Biochemist: The target is an ANTAR domain-containing protein, or possibly one domain of it, with this sequence: MTEQSLLATLAGVRLHLFHPDVQSARAFCASLTQLGCHAQHSWPLPTQAPGDAHLVMVAVEPHYQQALQPLFRGWRQAKIPVIALADGQNARLFPLLIELQPTAIAERTLNPFALIVQIIGTLQATRQYARQRVPAKSERLAQAKGMLMREYGLDESGAYRFMRSEAMNTRSSMEYTAERVINSLQK

The starting design is a 66-residue minibinder: SKKEESQKAYADYMEESMKNINDTKKALEIAQAFDKEIEEKGYELSEDQKAIVRLFIKIGEVLLSQ

A model of the two together, with the target as the first chain:
Amino acid sequence: MTEQSLLATLAGVRLHLFHPDVQSARAFCASLTQLGCHAQHSWPLPTQAPGDAHLVMVAVEPHYQQALQPLFRGWRQAKIPVIALADGQNARLFPLLIELQPTAIAERTLNPFALIVQIIGTLQATRQYARQRVPAKSERLAQAKGMLMREYGLDESGAYRFMRSEAMNTRSSMEYTAERVINSLQK
Amino acid sequence: SKKEESQKAYADYMEESMKNINDTKKALEIAQAFDKEIEEKGYELSEDQKAIVRLFIKIGEVLLSQ
Repeated sequence: MTEQSLLATLAGVRLHLFHPDVQSARAFCASLTQLGCHAQHSWPLPTQAPGDAHLVMVAVEPHYQQALQPLFRGWRQAKIPVIALADGQNARLFPLLIELQPTAIAERTLNPFALIVQIIGTLQATRQYARQRVPAKSERLAQAKGMLMREYGLDESGAYRFMRSEAMNTRSSMEYTAERVINSLQK
Repeated sequence: SKKEESQKAYADYMEESMKNINDTKKALEIAQAFDKEIEEKGYELSEDQKAIVRLFIKIGEVLLSQ
């Protein structure tokens, strides 16, 4: 694997960024274009999920919840990965992020170096995950996935990715993470 | 061993890089310095590890060229 093959992950990729900081968004999209992407930004949020993107990045705030819900459903139906740009210190966002089912979560501030690394990682993980399914190891894992699918409209792979991301972020087993999901949604 | 030294050096580089990932100039400087260190010390890194270092350099160069 070479840096050219890693950069090739970006080549020709259609990226759409929804972020209220238009000046920073424009500069970031210019950088993505220099790396070979077809990047565009828009604000305010659209009424319908555009289906022509290969990856979407979108700012998530509590007051956008009503607008974001149908957009995330649309992108999920189209199997378009979505990076939620959210303030990691704002605990009020956690229920919304569970509901929205982003592919990945990144800082709300547009830090271009970090975000480009995240984009490459998200695109590679999404393609690898779609090729290789990890079977449920326990009945509790299957139950947790089913609850996420029912309560938040996730598909099976989306529920699994959410749980894996939570397990990694908390340095917990998938089984422990499944128990937390079950307990949280039954209460 | 040279292999163990190399893997420790790469791990230290990645840790420092992640601490500075939100500072483009610093992240670029860290990657450039480590790329030189790889060559000077003859570290035995995988092609994937070396590619990630060069990727970070390319990202930083594009971002600072604006």

Where does it sit on the target?

Structural biologist: The site brings together the target's N-terminal stretch from Met1 to Leu7, a helix bearing Ser31, Gln34 and Leu35, and a largely hydrophobic segment from Asn111 to Ile120. The binder meets it mainly through helix 3, with help from helix 2 and the preceding loop. None of these binders has been made or assayed, so all structures and outcomes are predictions.

Biochemist: What does Q32E do?

Structural biologist: It is predicted to be neutral. Neither glutamine nor glutamate keeps a target contact at this helix 2 position. The starting design remains the parent sequence, the best so far, on which the next candidate is built.

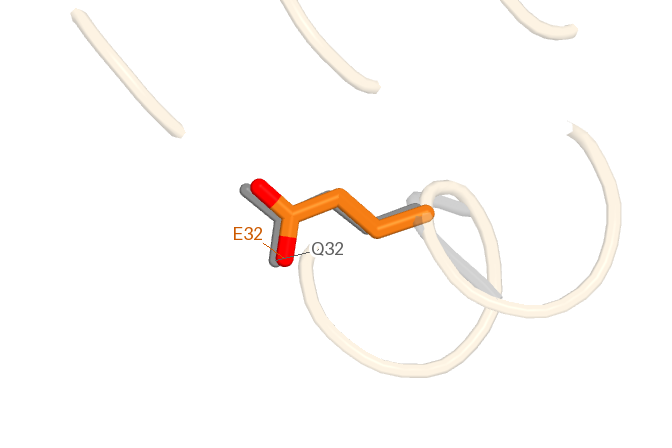
Q32E is shown with the old side chain gray and the new one orange; target residues, blue in close-ups, are too distant to appear here. The close-ups each come from a single predicted structure, whose polar contacts are dashed; only those that persist from model to model count as bonds in the text.

Biochemist: And I21K, in the loop?

Structural biologist: That candidate is predicted to bind better and becomes the parent sequence. Ile21 lies against the target's Phe113 and Ala114, whereas Lys21 leaves Phe113, stays on Ala114 and forms a hydrogen bond with it, backbone to backbone. The gain may therefore reflect how the loop settles more than the added charge.

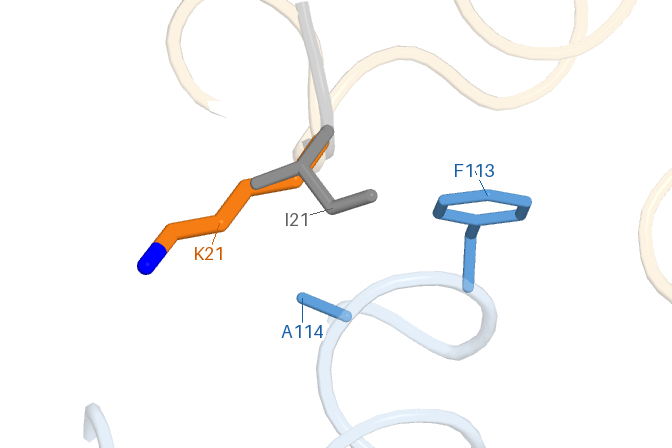
I21K is shown beside the target's Phe113 and Ala114.

Biochemist: What about I52V, L55W and K58V in helix 3?

Structural biologist: Together they are predicted to be strongly deleterious. Trp55 meets the target's Leu6, Leu7 and Ile120 as leucine does, Val58 retains Leu7, and Val52 only grazes Leu6. The binder's Asp48 loses the target's Met1. A bulky tryptophan might displace the helix, but its effect isn't isolated.

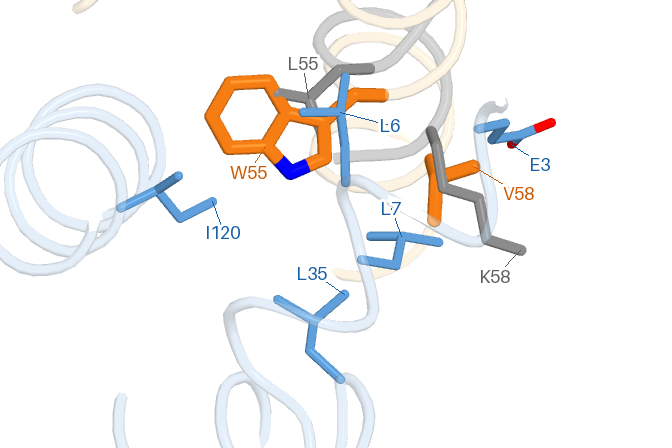
L55W and K58V appear with the target's Glu3, Leu6, Leu7, Leu35 and Ile120.

Biochemist: How do K21S, N22D and T24A fare?

Structural biologist: This candidate is predicted to bind worse. Ser21 trades the target's Ala114 for Phe113 and a hydrogen bond to Asn111. Asp22 loses asparagine's hydrogen bond to that same Asn111, and Ala24 gives up faint contacts with the target's Pro112 and Phe113. The new loop contacts apparently don't repay the losses.

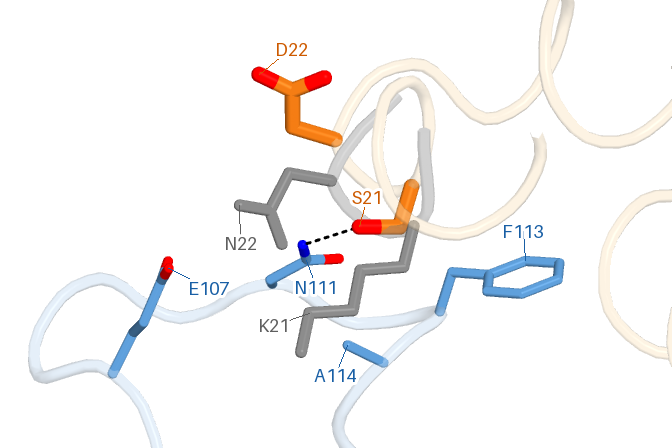
K21S and N22D are drawn with the target's Glu107, Asn111, Phe113 and Ala114.

Biochemist: What happens with D48M, A51N and V62Y?

Structural biologist: The candidate is predicted to bind far worse. In the parent sequence, Asp48 touches the target's Met1, Ala51 its Thr2, and Val62 its Gen34 and Leu35. The mutated binder can't be placed reliably, so there are no new contacts to explain the result.

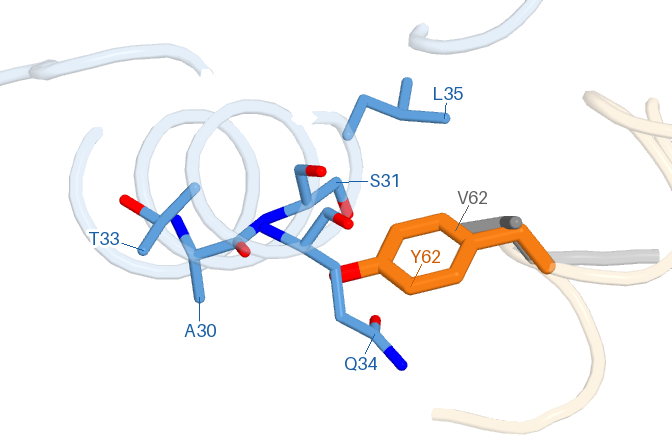
V62Y, overlaid on the earlier design's pose, is shown near the target's Ala30, Ser31, Thr33, Gln34 and Leu35.

Biochemist: And A11S, A27P and V62F?

Structural biologist: These are predicted to be beneficial, and all are carried forward. Phe62 keeps valine's contacts with the target's Gln34 and Leu35 and also reaches Ser31. Pro27 rests on the target's Phe113 as alanine does, Ser11 stays off the interface, and Lys58 gains the target's Glu3. Broader coverage by the ring could help, as could proline's rigidity.

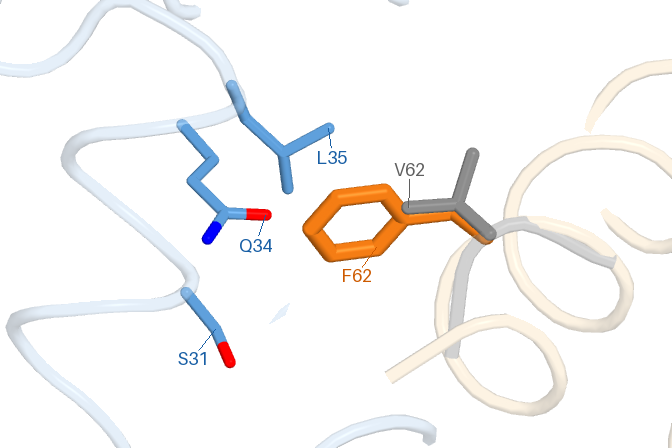
V62F appears with the target's Ser31, Gln34 and Leu35, the old binder overlaid on the new pose.

Biochemist: What do S17L, K25E and L64E do?

Structural biologist: This candidate is predicted to bind better and takes over as the parent sequence. Unlike serine, Leu17 reaches from helix 1 to the target's Phe113, while positions 25 and 64 have no lasting contact before or after. Leucine covering an aromatic ring is a plausible cause, though the glutamates may contribute.

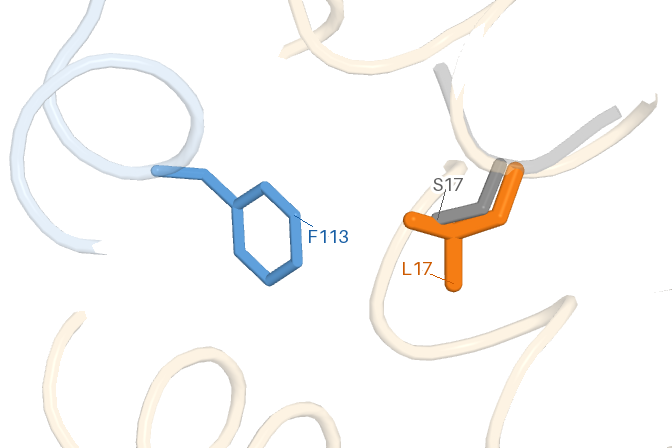
S17L is shown beside the target's Phe113.

Biochemist: How about A51R, K58D and Q66D?

Structural biologist: They are predicted to be strongly deleterious. Arg51 swaps the target's Thr2 for a salt bridge with Glu3, but binder positions 54 and 58 both lose Glu3, which Asp58 may repel. Asp66 keeps a hydrogen bond to the target's Ser31 and drops the one to Gln34.

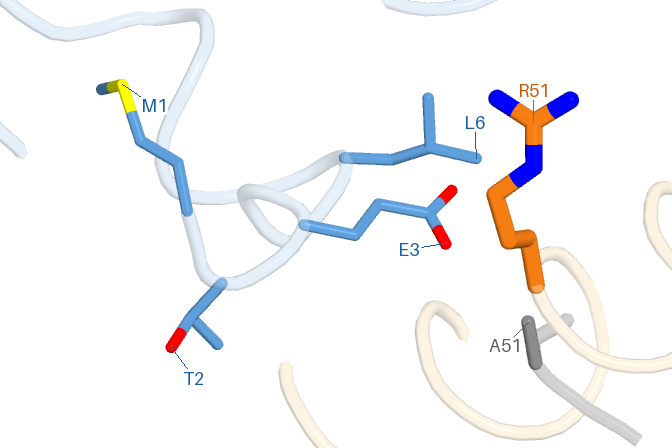
A51R is drawn with the target's Met1, Thr2, Glu3 and Leu6.

Biochemist: And K21I, P27G and D48S?

Structural biologist: That combination is predicted to bind much worse. Ile21 regains the target's Phe113, but Gly27 scarcely reaches that ring, and Ser48 only brushes the target's Met1. The smaller residues offer less surface, and glycine may also loosen helix 2.

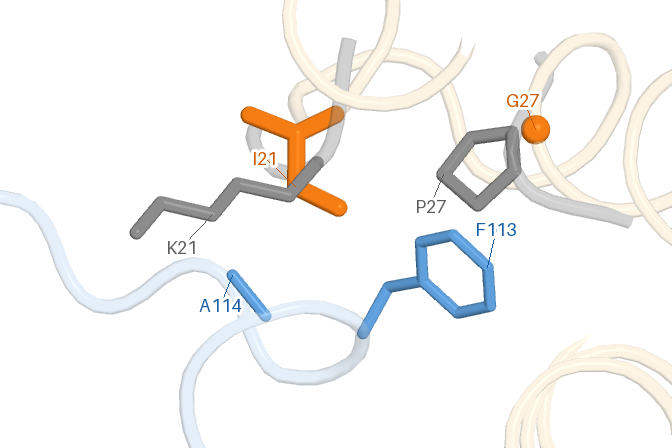
K21I and P27G appear beside the target's Phe113 and Ala114.

Biochemist: What does A51R do alone?

Structural biologist: By itself it is predicted to be strongly deleterious. Arginine contacts the target's Leu6 instead of Thr2, while the binder's Asp48, Lys58 and Leu63 lose the target's Met1, Glu3 and Ile116, respectively. Losses all along helix 3 suggest that it needs a small residue here to seat closely.

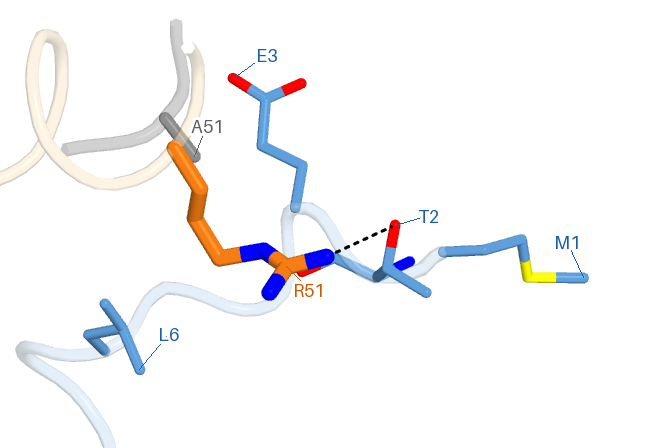
The single mutation A51R is shown with the target's Met1, Thr2, Glu3 and Leu6.

Biochemist: And N22L?

Structural biologist: It is predicted to be deleterious. Asn22 hydrogen-bonds to the target's Asn111, which a leucine side chain cannot do. Leu22 touches the target's Thr109 instead, and neighbouring Lys21 loses the target's Ala114. The amide probably helps position the loop.

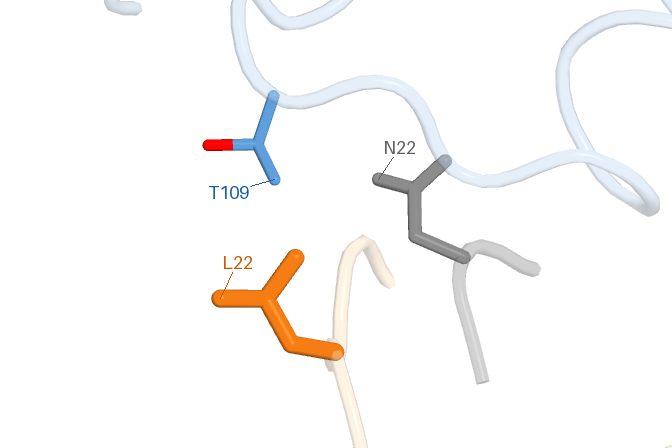
N22L appears with the target's Thr109, the old binder overlaid on the new pose.

Biochemist: What about F56S?

Structural biologist: The candidate is predicted to bind worse. Phe56 spans the target's Phe113 and Val117, but serine reaches only Phe113, and the binder's Leu63 loses the target's Ile116. A small polar residue likely leaves this hydrophobic patch poorly covered.

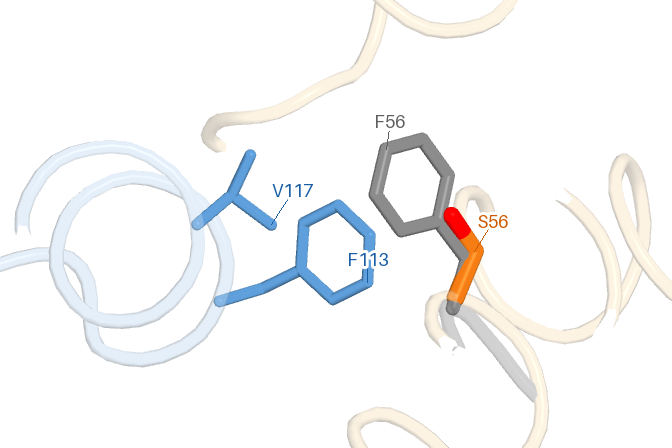
F56S is drawn with the target's Phe113 and Val117.

Biochemist: How do T24S, P27A and L55F compare?

Structural biologist: As a set they are predicted to be deleterious. Phe55 retains the target's Glu3, Leu6, Leu7 and Ile120. Around the target's Phe113, Ala27 holds contact and Ser24 gains a faint one, but Leu17 falls away. That loss may matter; otherwise the contacts explain little.

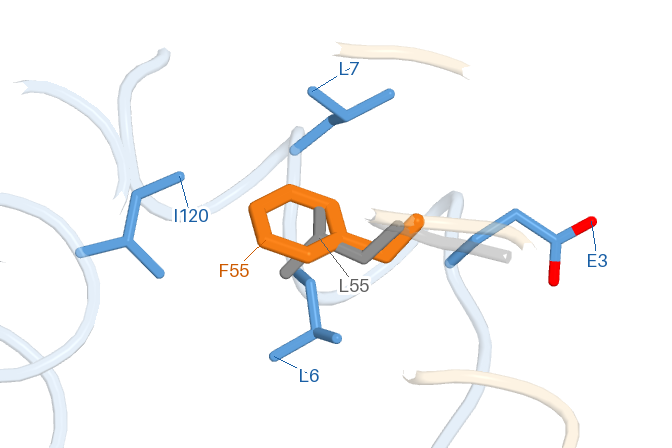
L55F is shown among the target's Glu3, Leu6, Leu7 and Ile120.

Biochemist: And D48W, L55W and F56L?

Structural biologist: This candidate is predicted to bind far worse. The mutations replace residues facing both the target's N-terminal stretch and its Phe113 and Val117 patch. No dependable bound arrangement emerges, so the cause can't be traced.

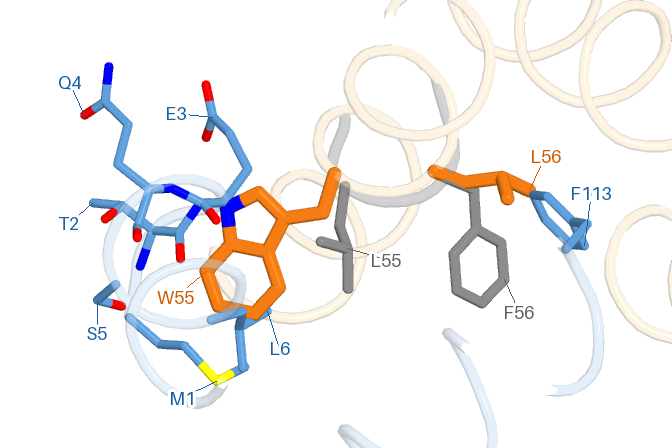
L55W and F56L, overlaid on the earlier design's pose, appear with the target's Met1 through Leu6 and Phe113.

Biochemist: What happens with Y13F, L55F and F62V?

Structural biologist: They are predicted to be strongly deleterious. Position 13 stays out of contact, and Val62 still meets the target's Ser31, Gln34 and Leu35. However, binder positions 55 and 58 lose the target's Glu3, Phe56 loses its Val117, and Gln66 no longer hydrogen-bonds to its Ser31. Redistributing bulk along helix 3 may spoil the fit.

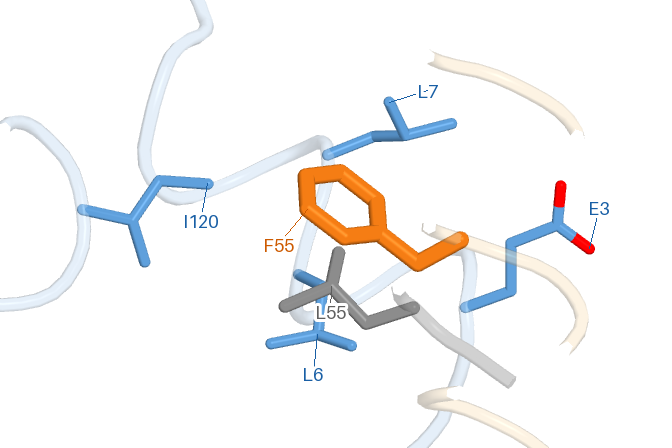
This candidate's L55F is drawn with the target's Glu3, Leu6, Leu7 and Ile120.

Biochemist: How about K21W, I52E and Q66Y?

Structural biologist: The result is predicted to bind much worse. Trp21 extends beyond the target's Ala114 to Phe113, Val117 and Met168, but the binder's Leu17 loses Phe113. Glu52 gives up a marginal contact with the target's Leu6. Tyr66 exchanges hydrogen bonds to the target's Ser31 and Gln34 for one to Ala30's backbone. Wider contact need not mean a better fit.

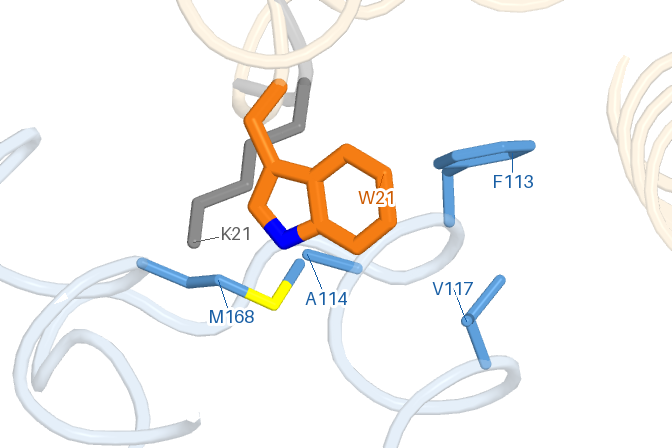
K21W appears with the target's Phe113, Ala114, Val117 and Met168, the old binder overlaid on the new pose.

Biochemist: And K21F, D48L and R54K?

Structural biologist: These are predicted to be deleterious. Phe21 adds the target's Phe113 and Val117, and the binder's Leu17 again loses Phe113, suggesting competition for the ring. Leu48 keeps the target's Met1, while Lys54 touches the target's Glu3 without arginine's salt bridge.

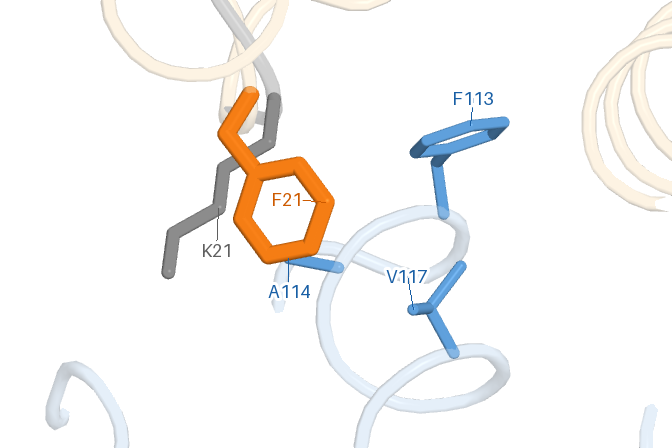
K21F is shown with the target's Phe113, Ala114 and Val117.

Biochemist: Which design comes out best overall?

Structural biologist: The one carrying A11S, S17L, I21K, K25E, A27P, V62F and L64E. It is predicted to bind far better than the start, with a confidently modelled interface. Its sequence is: SKKEESQKAYSDYMEELMKNKNDTEKPLEIAQAFDKEIEEKGYELSEDQKAIVRLFIKIGEFLESQ

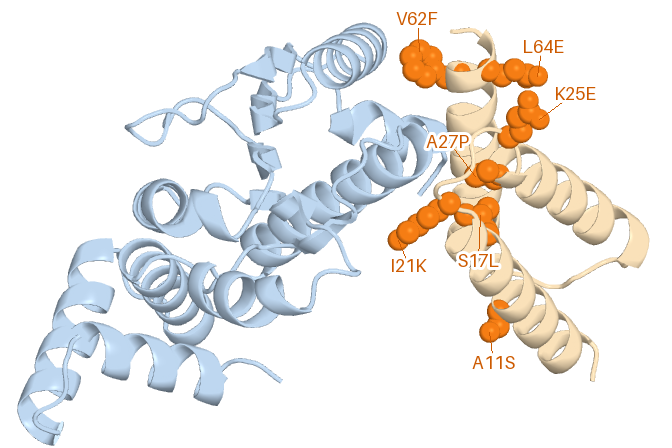
The final complex shows the target in pale blue and the binder in pale orange, with side chains that differ from the start as orange spheres.

Biochemist: So what does this target want from a binder?

Structural biologist: The predictions favor surrounding the target's Phe113 with nonpolar side chains, here Leu17, Pro27, Phe56, Ile59 and Leu63. They also favor Leu55 against the target's Leu6, Leu7 and Ile120, Phe62 over its Gln34 and Leu35, and a small Ala51 beside its Thr2. Among polar partners, the binder's Asn22 pairs with the target's Asn111, Arg54 with Glu3, and Gln66 with Ser31 and Gln34. At binder position 21, lysine is preferred to isoleucine, although its backbone hydrogen bond doesn't persist in the final design.

Single mutations argue against arginine at 51, leucine at 22 and serine at 56. Aromatics at 21 or 55, glycine at 27 and aspartate at 58 also look unfavorable, but that evidence is weaker because each comes only alongside other mutations.